A binder at this site on a bacterial DUF503-containing protein had to cover a face made mostly of β-strands, where hydrophobic side chains lie beside polar and charged ones. The chemical problem was to bury the first kind while finding partners for the second. The binder was a nanobody (VHH), numbered here sequentially along its chain, as is the target. All structures were computed, and every statement about binding came from a prediction rather than a measurement.

Target sequence: MGMVIGFGTISLRLPENNTLKGKRKIIKSILGKMKNTFNVSAAEVDYNDVHRKAEIGFSMVGNETGHINSKMDKLINMVDDSGIAELIDTQIEIMHC

Starting nanobody sequence: QVQLVETGGGSVQAGDSLTLSCAASERLDSFNILGWYRQVPGKEREPVAALLVADGSANYADSVEGRFTISRDNAKNTMYLRMSSLKPEDTAVYYCAAIRFRRGKPSLAYWGQGTQVTVSS

Co-folded model of the target and the binder:
């Protein structure tokens, strides 16, 4: 079992948000929790100018596929449990070399 | 057709520094993840560093954390791996890579041909 990159996207809807400024505050909070909890690179990668949608991209490097999958699952559950954003979709990938 | 070409490999002594370059045939901001991998003969290719293009943040393999730095120059369409405090165990063929996300489909991965780094004790 070798080293892997775990990466993917999390697609969110912000049904009660009415402004881009409000969206940036919500997304910044979510990104902060991701980075503080999981030592992950994370940032908005699509829908930057759309106030009710966001797509967050993330990546992490790890030693084992199972460990990385577990971290990604926990990361997705944390975002889903936040209550301020609706999880629409996830796309999770692991790149073996 | 995406092309990635590594340069800057060579032979150095333990403790030395070396910087690898990877020129891309497309703008780097058209990709989502940039990365460096390495392969020791007889072993699986392993990730060394990954950079999320959207914010420039990076993650590293534990074995190189604190010694290696991935970076990029968008004007030159070139990414870099600065390697310091090199050890004999860093001896490998180094590959640059780029990943492009696709909604609803597996991401596309692009690889360079590799450049040899040899670190003598």
């Amino acid at each position: 079992m070798g080293m892997v990159i775990g990466f993917g996207t999390i697609s969110l809807r912000l049904p009660e948000n009415n402004t881009l400024k409000g969206k940036r505050k919500i997304i910044k909070s979510i990104l902060g929790k991701m980075k503080n909890t999981f030592n992950v690179s994370a940032a908005e990668v699509d829908y930057n100018d759309v106030h009710r949608k966001a797509e967050i991209g993330f990546s992490m490097v790890g030693n084992e596929t199972g460990h990385i999958n577990s971290k990604m699952d926990k990361l997705i559950n944390m975002v889903d449990d936040s209550g301020i954003a609706e999880l629409i979709d996830t796309q999770i990938e692991i790149m073996h070399c | 057709q995406v092309q990635l070409v590594e340069t800057g490999g060579g032979s150095v002594q333990a403790g030395d520094s070396l910087t690898l370059s990877c020129a891309a045939s497309e703008r780097l901001d058209s990709f989502n993840i940039l990365g460096w991998y390495r392969q020791v003969p007889g072993k699986e290719r392993e990730p060394v560093a990954a950079l999320l293009v959207a914010d420039g943040s990076a993650n590293y393999a534990d074995s190189v954390e604190g010694r290696f730095t991935i970076s990029r120059d968008n004007a030159k369409n070139t990414m870099y791996l600065r390697m310091s405090s090199l050890k004999p165990e860093d001896t490998a063929v180094y590959y640059c890579a780029a990943i492009r996300f696709r909604r609803g489909k597996p991401s596309l991965a692009y690889w360079g041909q590799g450049t040899q780094v040899t670190v003598s004790s």

In the starting model, the nanobody's framework covered the ends of the target chain, including Ile5 and Met95. CDR2 lay along target Ser41 to Ala43, while CDR1 and CDR3 met at target Phe7. All changes below were made in the nanobody, and each mutant was built from and compared with the working design, the best found up to that point.

## Pro106Arg

The Pro106Arg mutant's affinity was estimated to be lower than that of the starting design. Pro106, in CDR3, had only grazed target Gln91 and Glu93. Arginine grazed Glu93 without forming a salt bridge, and binder Ile33 gained a contact with target Ser59. These contacts did not explain the loss, but proline's rigid ring may have helped shape the loop.

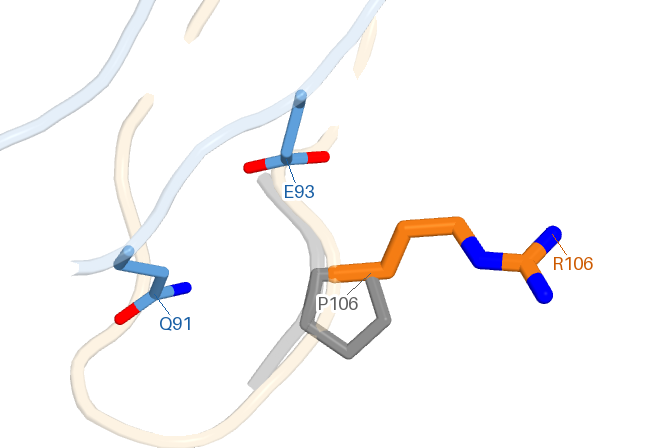
Pro106Arg beside target Gln91 and Glu93, with the old side chain in gray, the new one in orange and target residues in blue, as in all close-ups. The close-ups each come from a single predicted structure, whose polar contacts are dashed; the text follows the consensus of the predictions, so the two can differ.

## Ile99Gly

The computed verdict on Ile99Gly was greatly reduced binding. Ile99, in CDR3, had rested against target Phe7 and Met95, and the mutant could not be placed reliably on the target. Glycine probably left a hydrophobic cavity and loosened the loop.

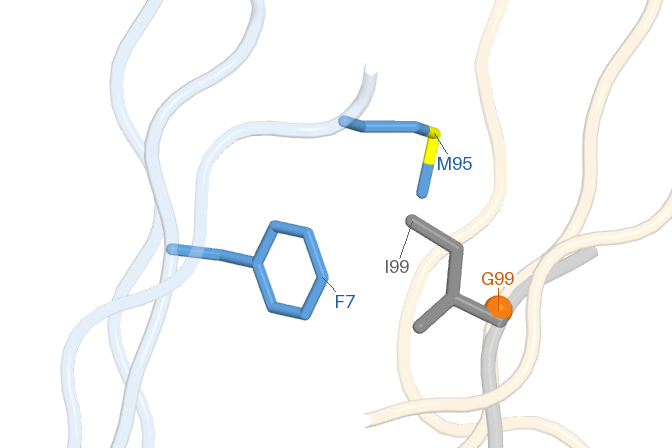
Ile99Gly with target Phe7 and Met95.

## Leu51Tyr and Asn59Thr

The mutant carrying Leu51Tyr and Asn59Thr, both in CDR2, was expected to bind more avidly than the starting design. Neither residue at position 51 made a lasting target contact. Asn59 had hydrogen-bonded to target Ser41 and touched Val61, whereas Thr59 lay against target Asn39 and Val40. Binder Ile33 also reached target Ser59. Threonine's compact, branched side chain may have fitted better, but the two changes were not tested apart. Both entered the working design.

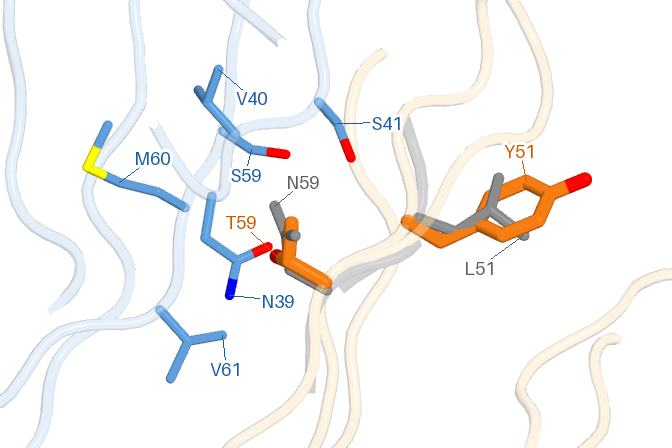
Asn59Thr and Leu51Tyr with target Asn39, Val40, Ser41, Ser59, Met60 and Val61.

## Ser107Asn

Introducing Ser107Asn sharply decreased the predicted affinity. Ser107, in CDR3, had sat against target Phe7 and hydrogen-bonded to target Glu93 through both backbone and side chain. The mutant gave no dependable complex. Asparagine can also form hydrogen bonds, but its bulkier amide probably did not fit there.

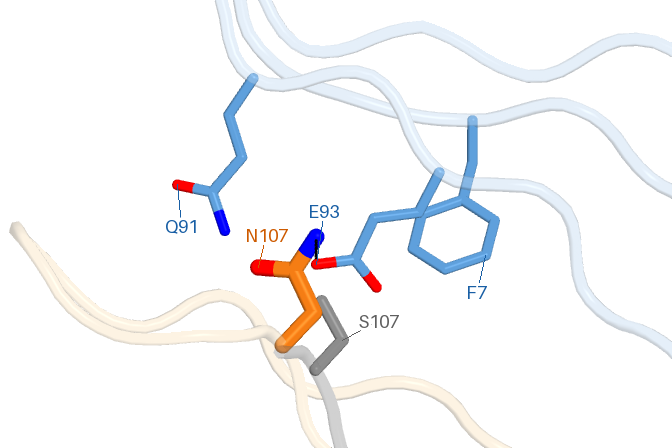
Ser107Asn with target Phe7, Gln91 and Glu93.

## Ala50Val and Arg102Ser

According to the prediction, Ala50Val and Arg102Ser together made the binder much worse at holding the target. Ala50, in CDR2, had touched target Ile5, and Arg102, in CDR3, had made a backbone hydrogen bond to target Gln91. The mutant's position was uncertain. Serine could in principle keep a backbone bond, so crowding by valine was plausible, but this mutant could not separate the effects.

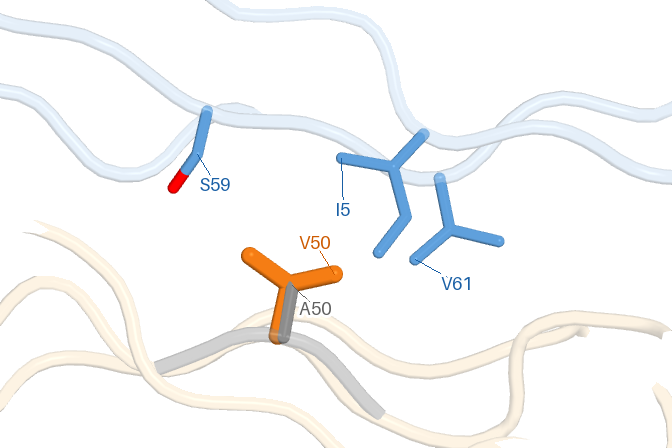
Ala50Val with target Ile5, Ser59 and Val61.

## Ser107Arg

The affinity of Ser107Arg was estimated to be far below that of the working design. No reliable arrangement emerged to replace serine's contacts with target Phe7 and Glu93. Although arginine complements glutamate in charge, its long side chain probably lacked room.

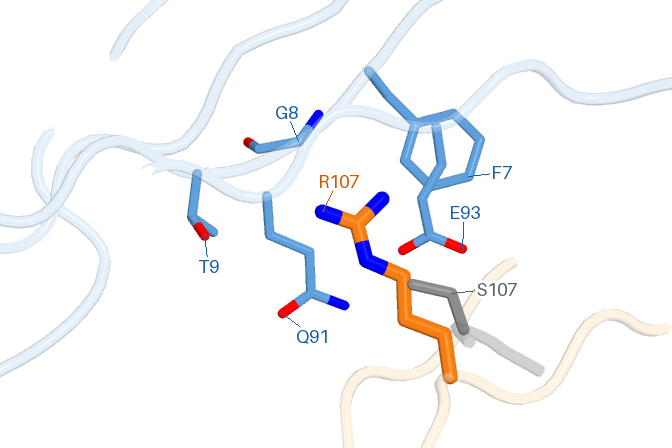
Ser107Arg laid onto the earlier design's pose, with target Phe7, Gly8, Thr9, Gln91 and Glu93.

## Pro106Thr

For Pro106Thr, the predicted verdict was reduced binding. Threonine, like proline, only brushed target Glu93, so the contacts offered no explanation. As arginine had also scored against the design at this position, proline's value probably lay in restraining the CDR3 backbone.

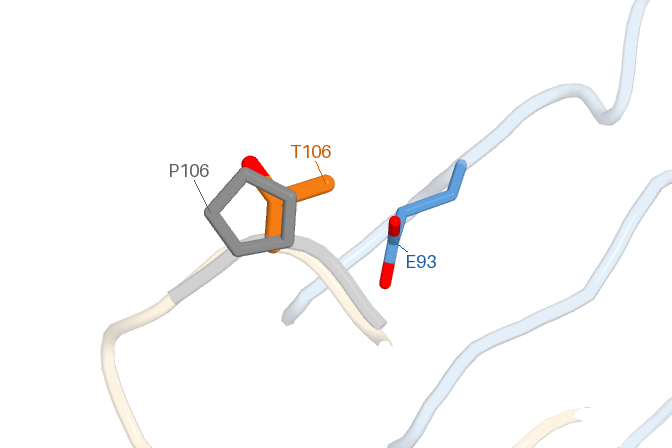
Pro106Thr with target Glu93.

## Ile33Met

The Ile33Met mutant was expected to bind far less avidly than the working design. Ile33, in CDR1, had contacted target Phe7 and Ser59, and methionine kept both while reaching target Ile5. Binder Thr59 left target Val40, gaining contacts with Met60 and Val61 and a hydrogen bond to Ser41. The added contacts did not mean a better fit, and the longer side chain may have shifted the interface.

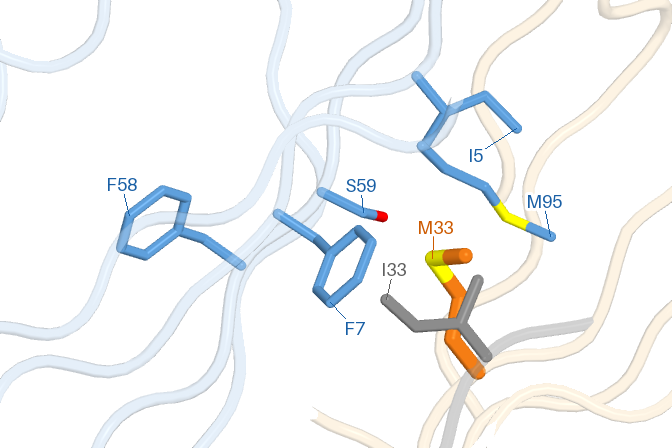
Ile33Met with target Ile5, Phe7, Phe58, Ser59 and Met95.

## Ile33Phe

Introducing Ile33Phe greatly lowered the modelled affinity. The mutant could not be positioned with confidence. An aromatic ring might have stacked on target Phe7, but the space isoleucine occupied beside Phe7 and target Ser59 was probably too small for it.

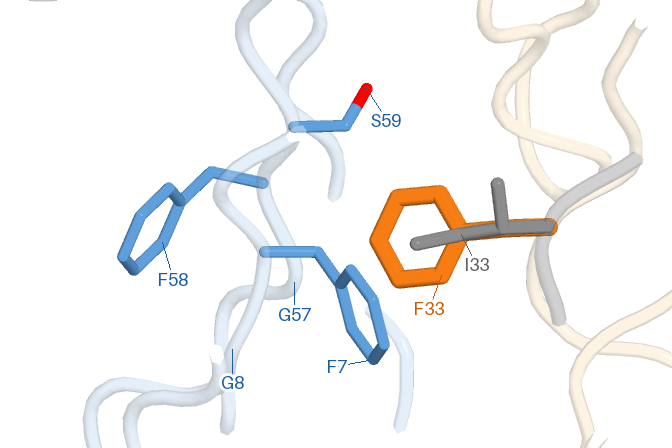
Ile33Phe with target Phe7, Gly8, Gly57, Phe58 and Ser59.

## Arg103Gly and Ser107Val

In the prediction, Arg103Gly with Ser107Val left the binder much less able to hold the target. No trustworthy complex was obtained. Glycine removed the CDR3 side chain that had formed salt bridges with target Asp46 and Glu55, while valine replaced the hydroxyl facing target Glu93 with a bulkier, nonpolar group. Either change could have been responsible.

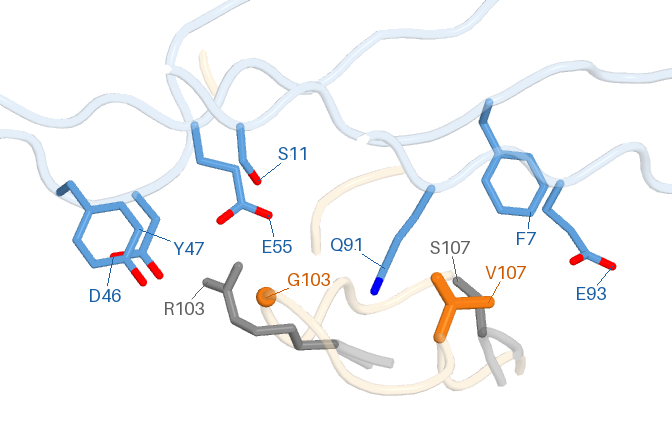
Ser107Val and Arg103Gly with target Phe7, Ser11, Asp46, Tyr47, Glu55, Gln91 and Glu93.

## Leu52Ile and Phe101Val

With Leu52Ile and Phe101Val, the estimated affinity was far lower than that of the working design. Leu52, in CDR2, had covered target Ser41, Ala42, Ala43 and Gly57, and Phe101, in CDR3, had lain on target Phe7 and Thr9. The mutant had no well-defined placement. Both replacements were hydrophobic, which suggested that shape or reach mattered at one or both positions.

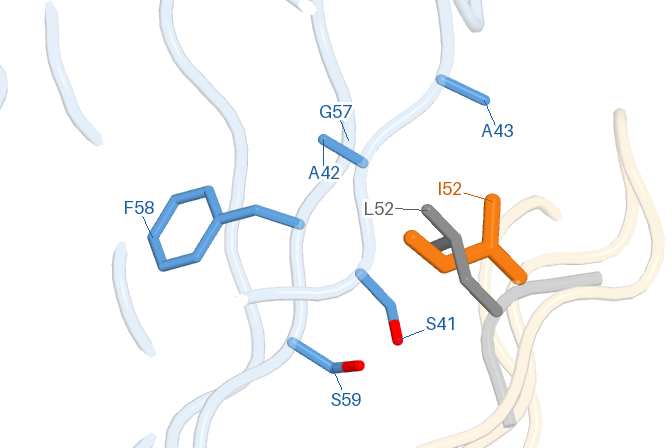
Leu52Ile with target Ser41, Ala42, Ala43, Gly57, Phe58 and Ser59.

## Ser57Asp

The computed verdict on Ser57Asp was much weaker binding. Binder Ser57, in CDR2, had hydrogen-bonded to target Ser41, and the mutant's orientation was unresolved. Aspartate normally cannot donate a side-chain hydrogen bond, and its charge may have been costly to bury.

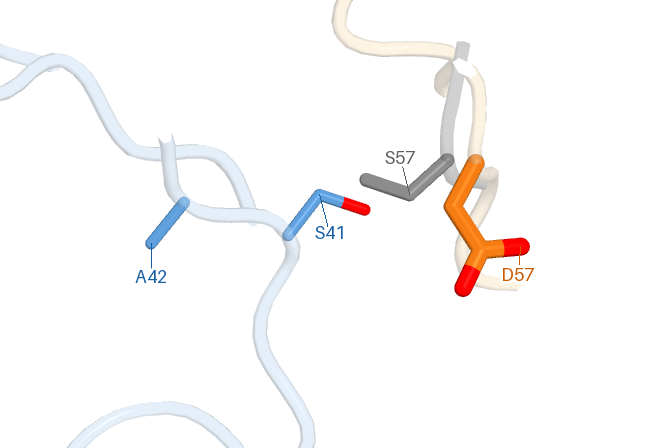
Ser57Asp with target Ser41 and Ala42.

## Ala50Val

The Ala50Val mutant was predicted to bind far less avidly than the working design. It again yielded no reliable complex, suggesting that the space against target Ile5 could not take valine's extra methyl groups. This change was thus sufficient for a large loss, and the effect of Arg102Ser in the earlier pair remained unknown.

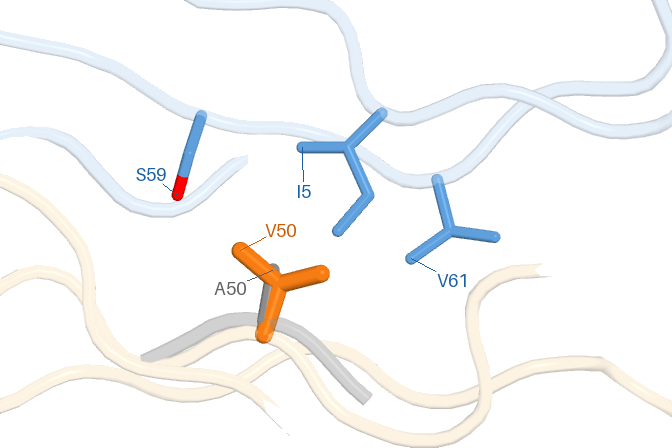
Ala50Val laid onto the earlier design's pose, with target Ile5, Ser59 and Val61.

## Ile33Gln

Introducing Ile33Gln caused a large fall in predicted affinity. Isoleucine's contacts with target Phe7 and Ser59 gave way to an uncertain arrangement. Glutamine, like methionine and phenylalanine, extends further than isoleucine, and it may also have buried an unpaired amide.

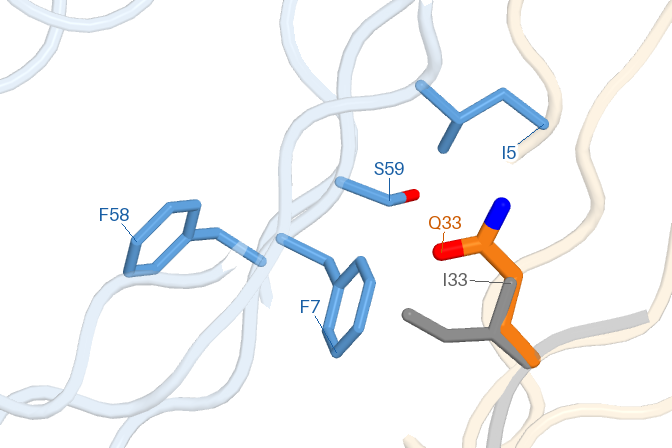
Ile33Gln laid onto the earlier design's pose, with target Ile5, Phe7, Phe58 and Ser59.

## Ser107Ala

According to the prediction, Ser107Ala made the binder worse at holding the target. Alanine kept the contact with target Phe7 and the backbone hydrogen bond to Glu93, losing only the side-chain bond. The loss was milder than with asparagine or arginine, suggesting that small size preserved the fit while the hydroxyl added strength.

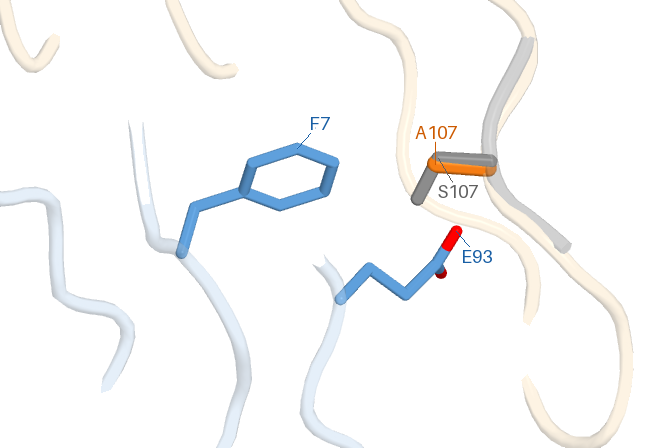
Ser107Ala with target Phe7 and Glu93.

## Ala97Thr

The Ala97Thr mutant's affinity was estimated to exceed that of the working design. Binder Ala97, at the base of CDR3, had scarcely reached target Met95, whereas threonine packed against it. The larger side chain probably filled a gap beside the methionine. Thr97 joined Tyr51 and Thr59 in the working design.

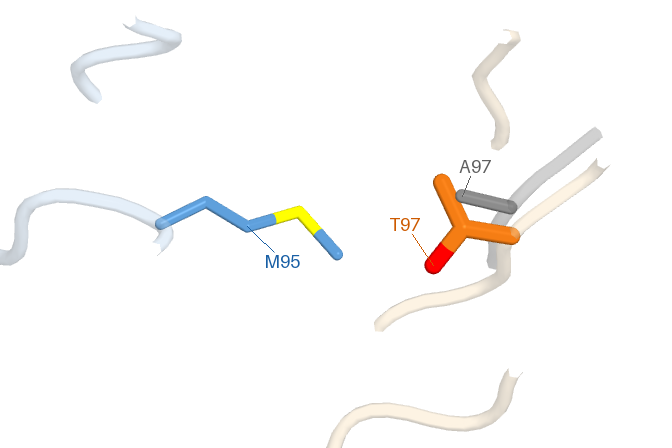
Ala97Thr with target Met95.

## Ser107Pro

The predicted verdict on Ser107Pro was greatly reduced binding. Proline still touched target Phe7 and Glu93 but, having neither a backbone NH nor a hydroxyl, made no hydrogen bond to Glu93. Binder Phe101 moved from target Phe7 to Val45 and Gly57, and binder Arg102 and Arg103 lost hydrogen bonds to target Gln91 and Tyr47, respectively. The disturbance appeared to spread along CDR3.

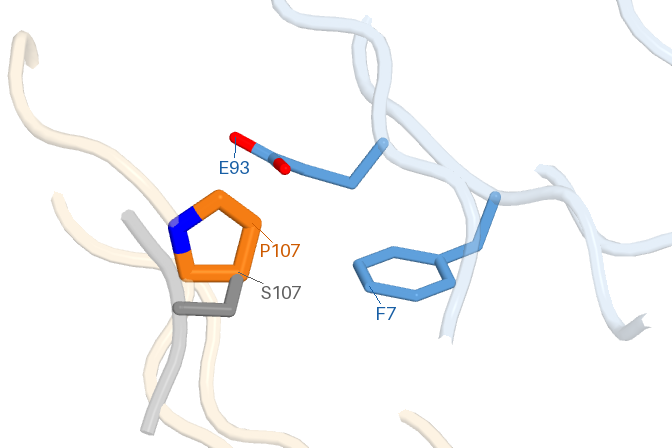
Ser107Pro with target Phe7 and Glu93.

## Ile99Gly and Ser107Thr

The mutant combining Ile99Gly and Ser107Thr was expected to bind much less avidly than the working design. It could not be placed reliably. Threonine retained a hydroxyl that might have reached target Glu93, but glycine again removed the packing against target Phe7 and Met95. Since Ile99Gly alone had been very damaging in the starting design, Ser107Thr could not be judged.

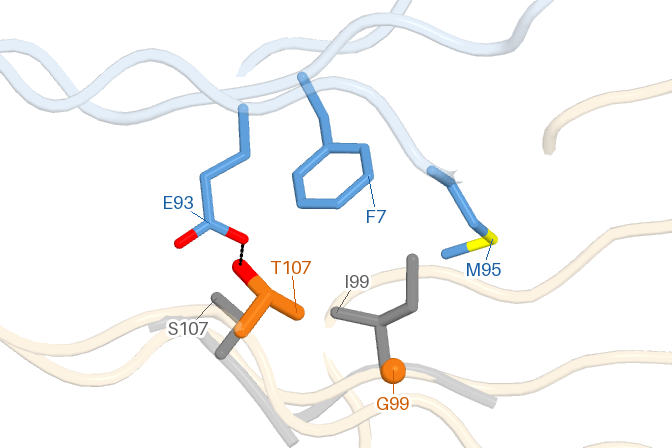
Ser107Thr and Ile99Gly with target Phe7, Glu93 and Met95.

## Ile33Val

Introducing Ile33Val increased the predicted affinity. Valine kept the contact with target Ser59 but no longer touched Phe7. Binder Tyr37 gained a hydrogen bond to the backbone of target Ile5, Leu52 reached target Phe58, and binder Ser57 added a backbone hydrogen bond to target Ser41, although binder Arg103 lost its bond to target Tyr47. Given the losses with longer side chains, removing a methyl group probably let the surfaces settle closer. The change was kept.

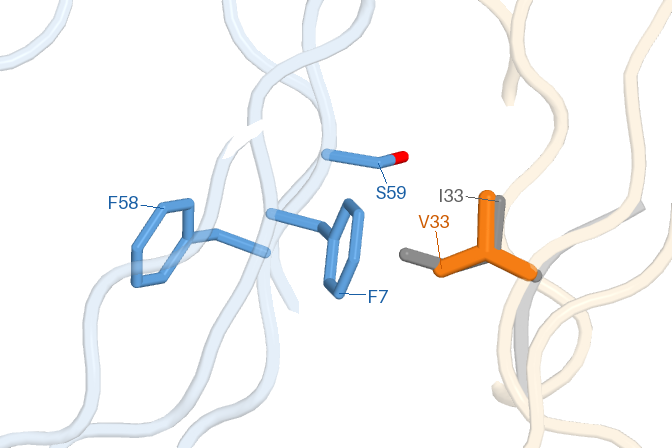
Ile33Val with target Phe7, Phe58 and Ser59.

## The final design

The best design carried Ile33Val, Leu51Tyr, Asn59Thr and Ala97Thr. It was predicted to bind far better than the starting nanobody, with a confidently modelled interface.

Final nanobody sequence: QVQLVETGGGSVQAGDSLTLSCAASERLDSFNVLGWYRQVPGKEREPVAAYLVADGSATYADSVEGRFTISRDNAKNTMYLRMSSLKPEDTAVYYCTAIRFRRGKPSLAYWGQGTQVTVSS

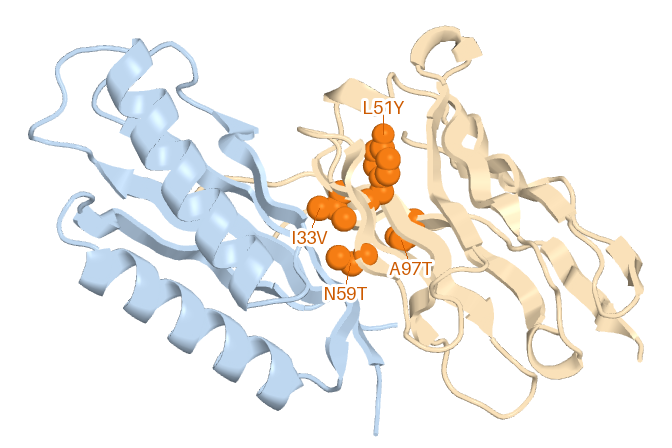
The final complex, with the target in pale blue, the binder in pale orange and side chains that differ from the start as orange spheres.

## What the predictions favored

The predictions favored close hydrophobic coverage of target Phe7 and Met95. Binder Ile99 bridged the two, Phe101 lay on Phe7, and Thr97 filled in beside Met95. Framework residues Tyr37, Pro47 and Trp111 extended this surface around target Ile5 and Met95, but were never varied.

Small side chains were preferred where space appeared tight: valine at binder position 33, alanine at 50 and serine at 107. Ser107 suited target Glu93 by offering both backbone and side-chain hydrogen bonds, and its neighbor Pro106 probably maintained the loop's shape. In CDR2, neutral Ser57 suited target Ser41, while Tyr51 and Thr59 were supported only as a pair. The model also retained salt bridges from binder Arg103 to target Asp46 and Glu55, and from binder Asp55 to target Lys35, though their individual worth was not established.

The changes to avoid, according to the predictions, were longer side chains at binder position 33, added bulk at 50 or 107, proline at 107, a negative charge at 57, and loss of Pro106 or the Ile99 side chain.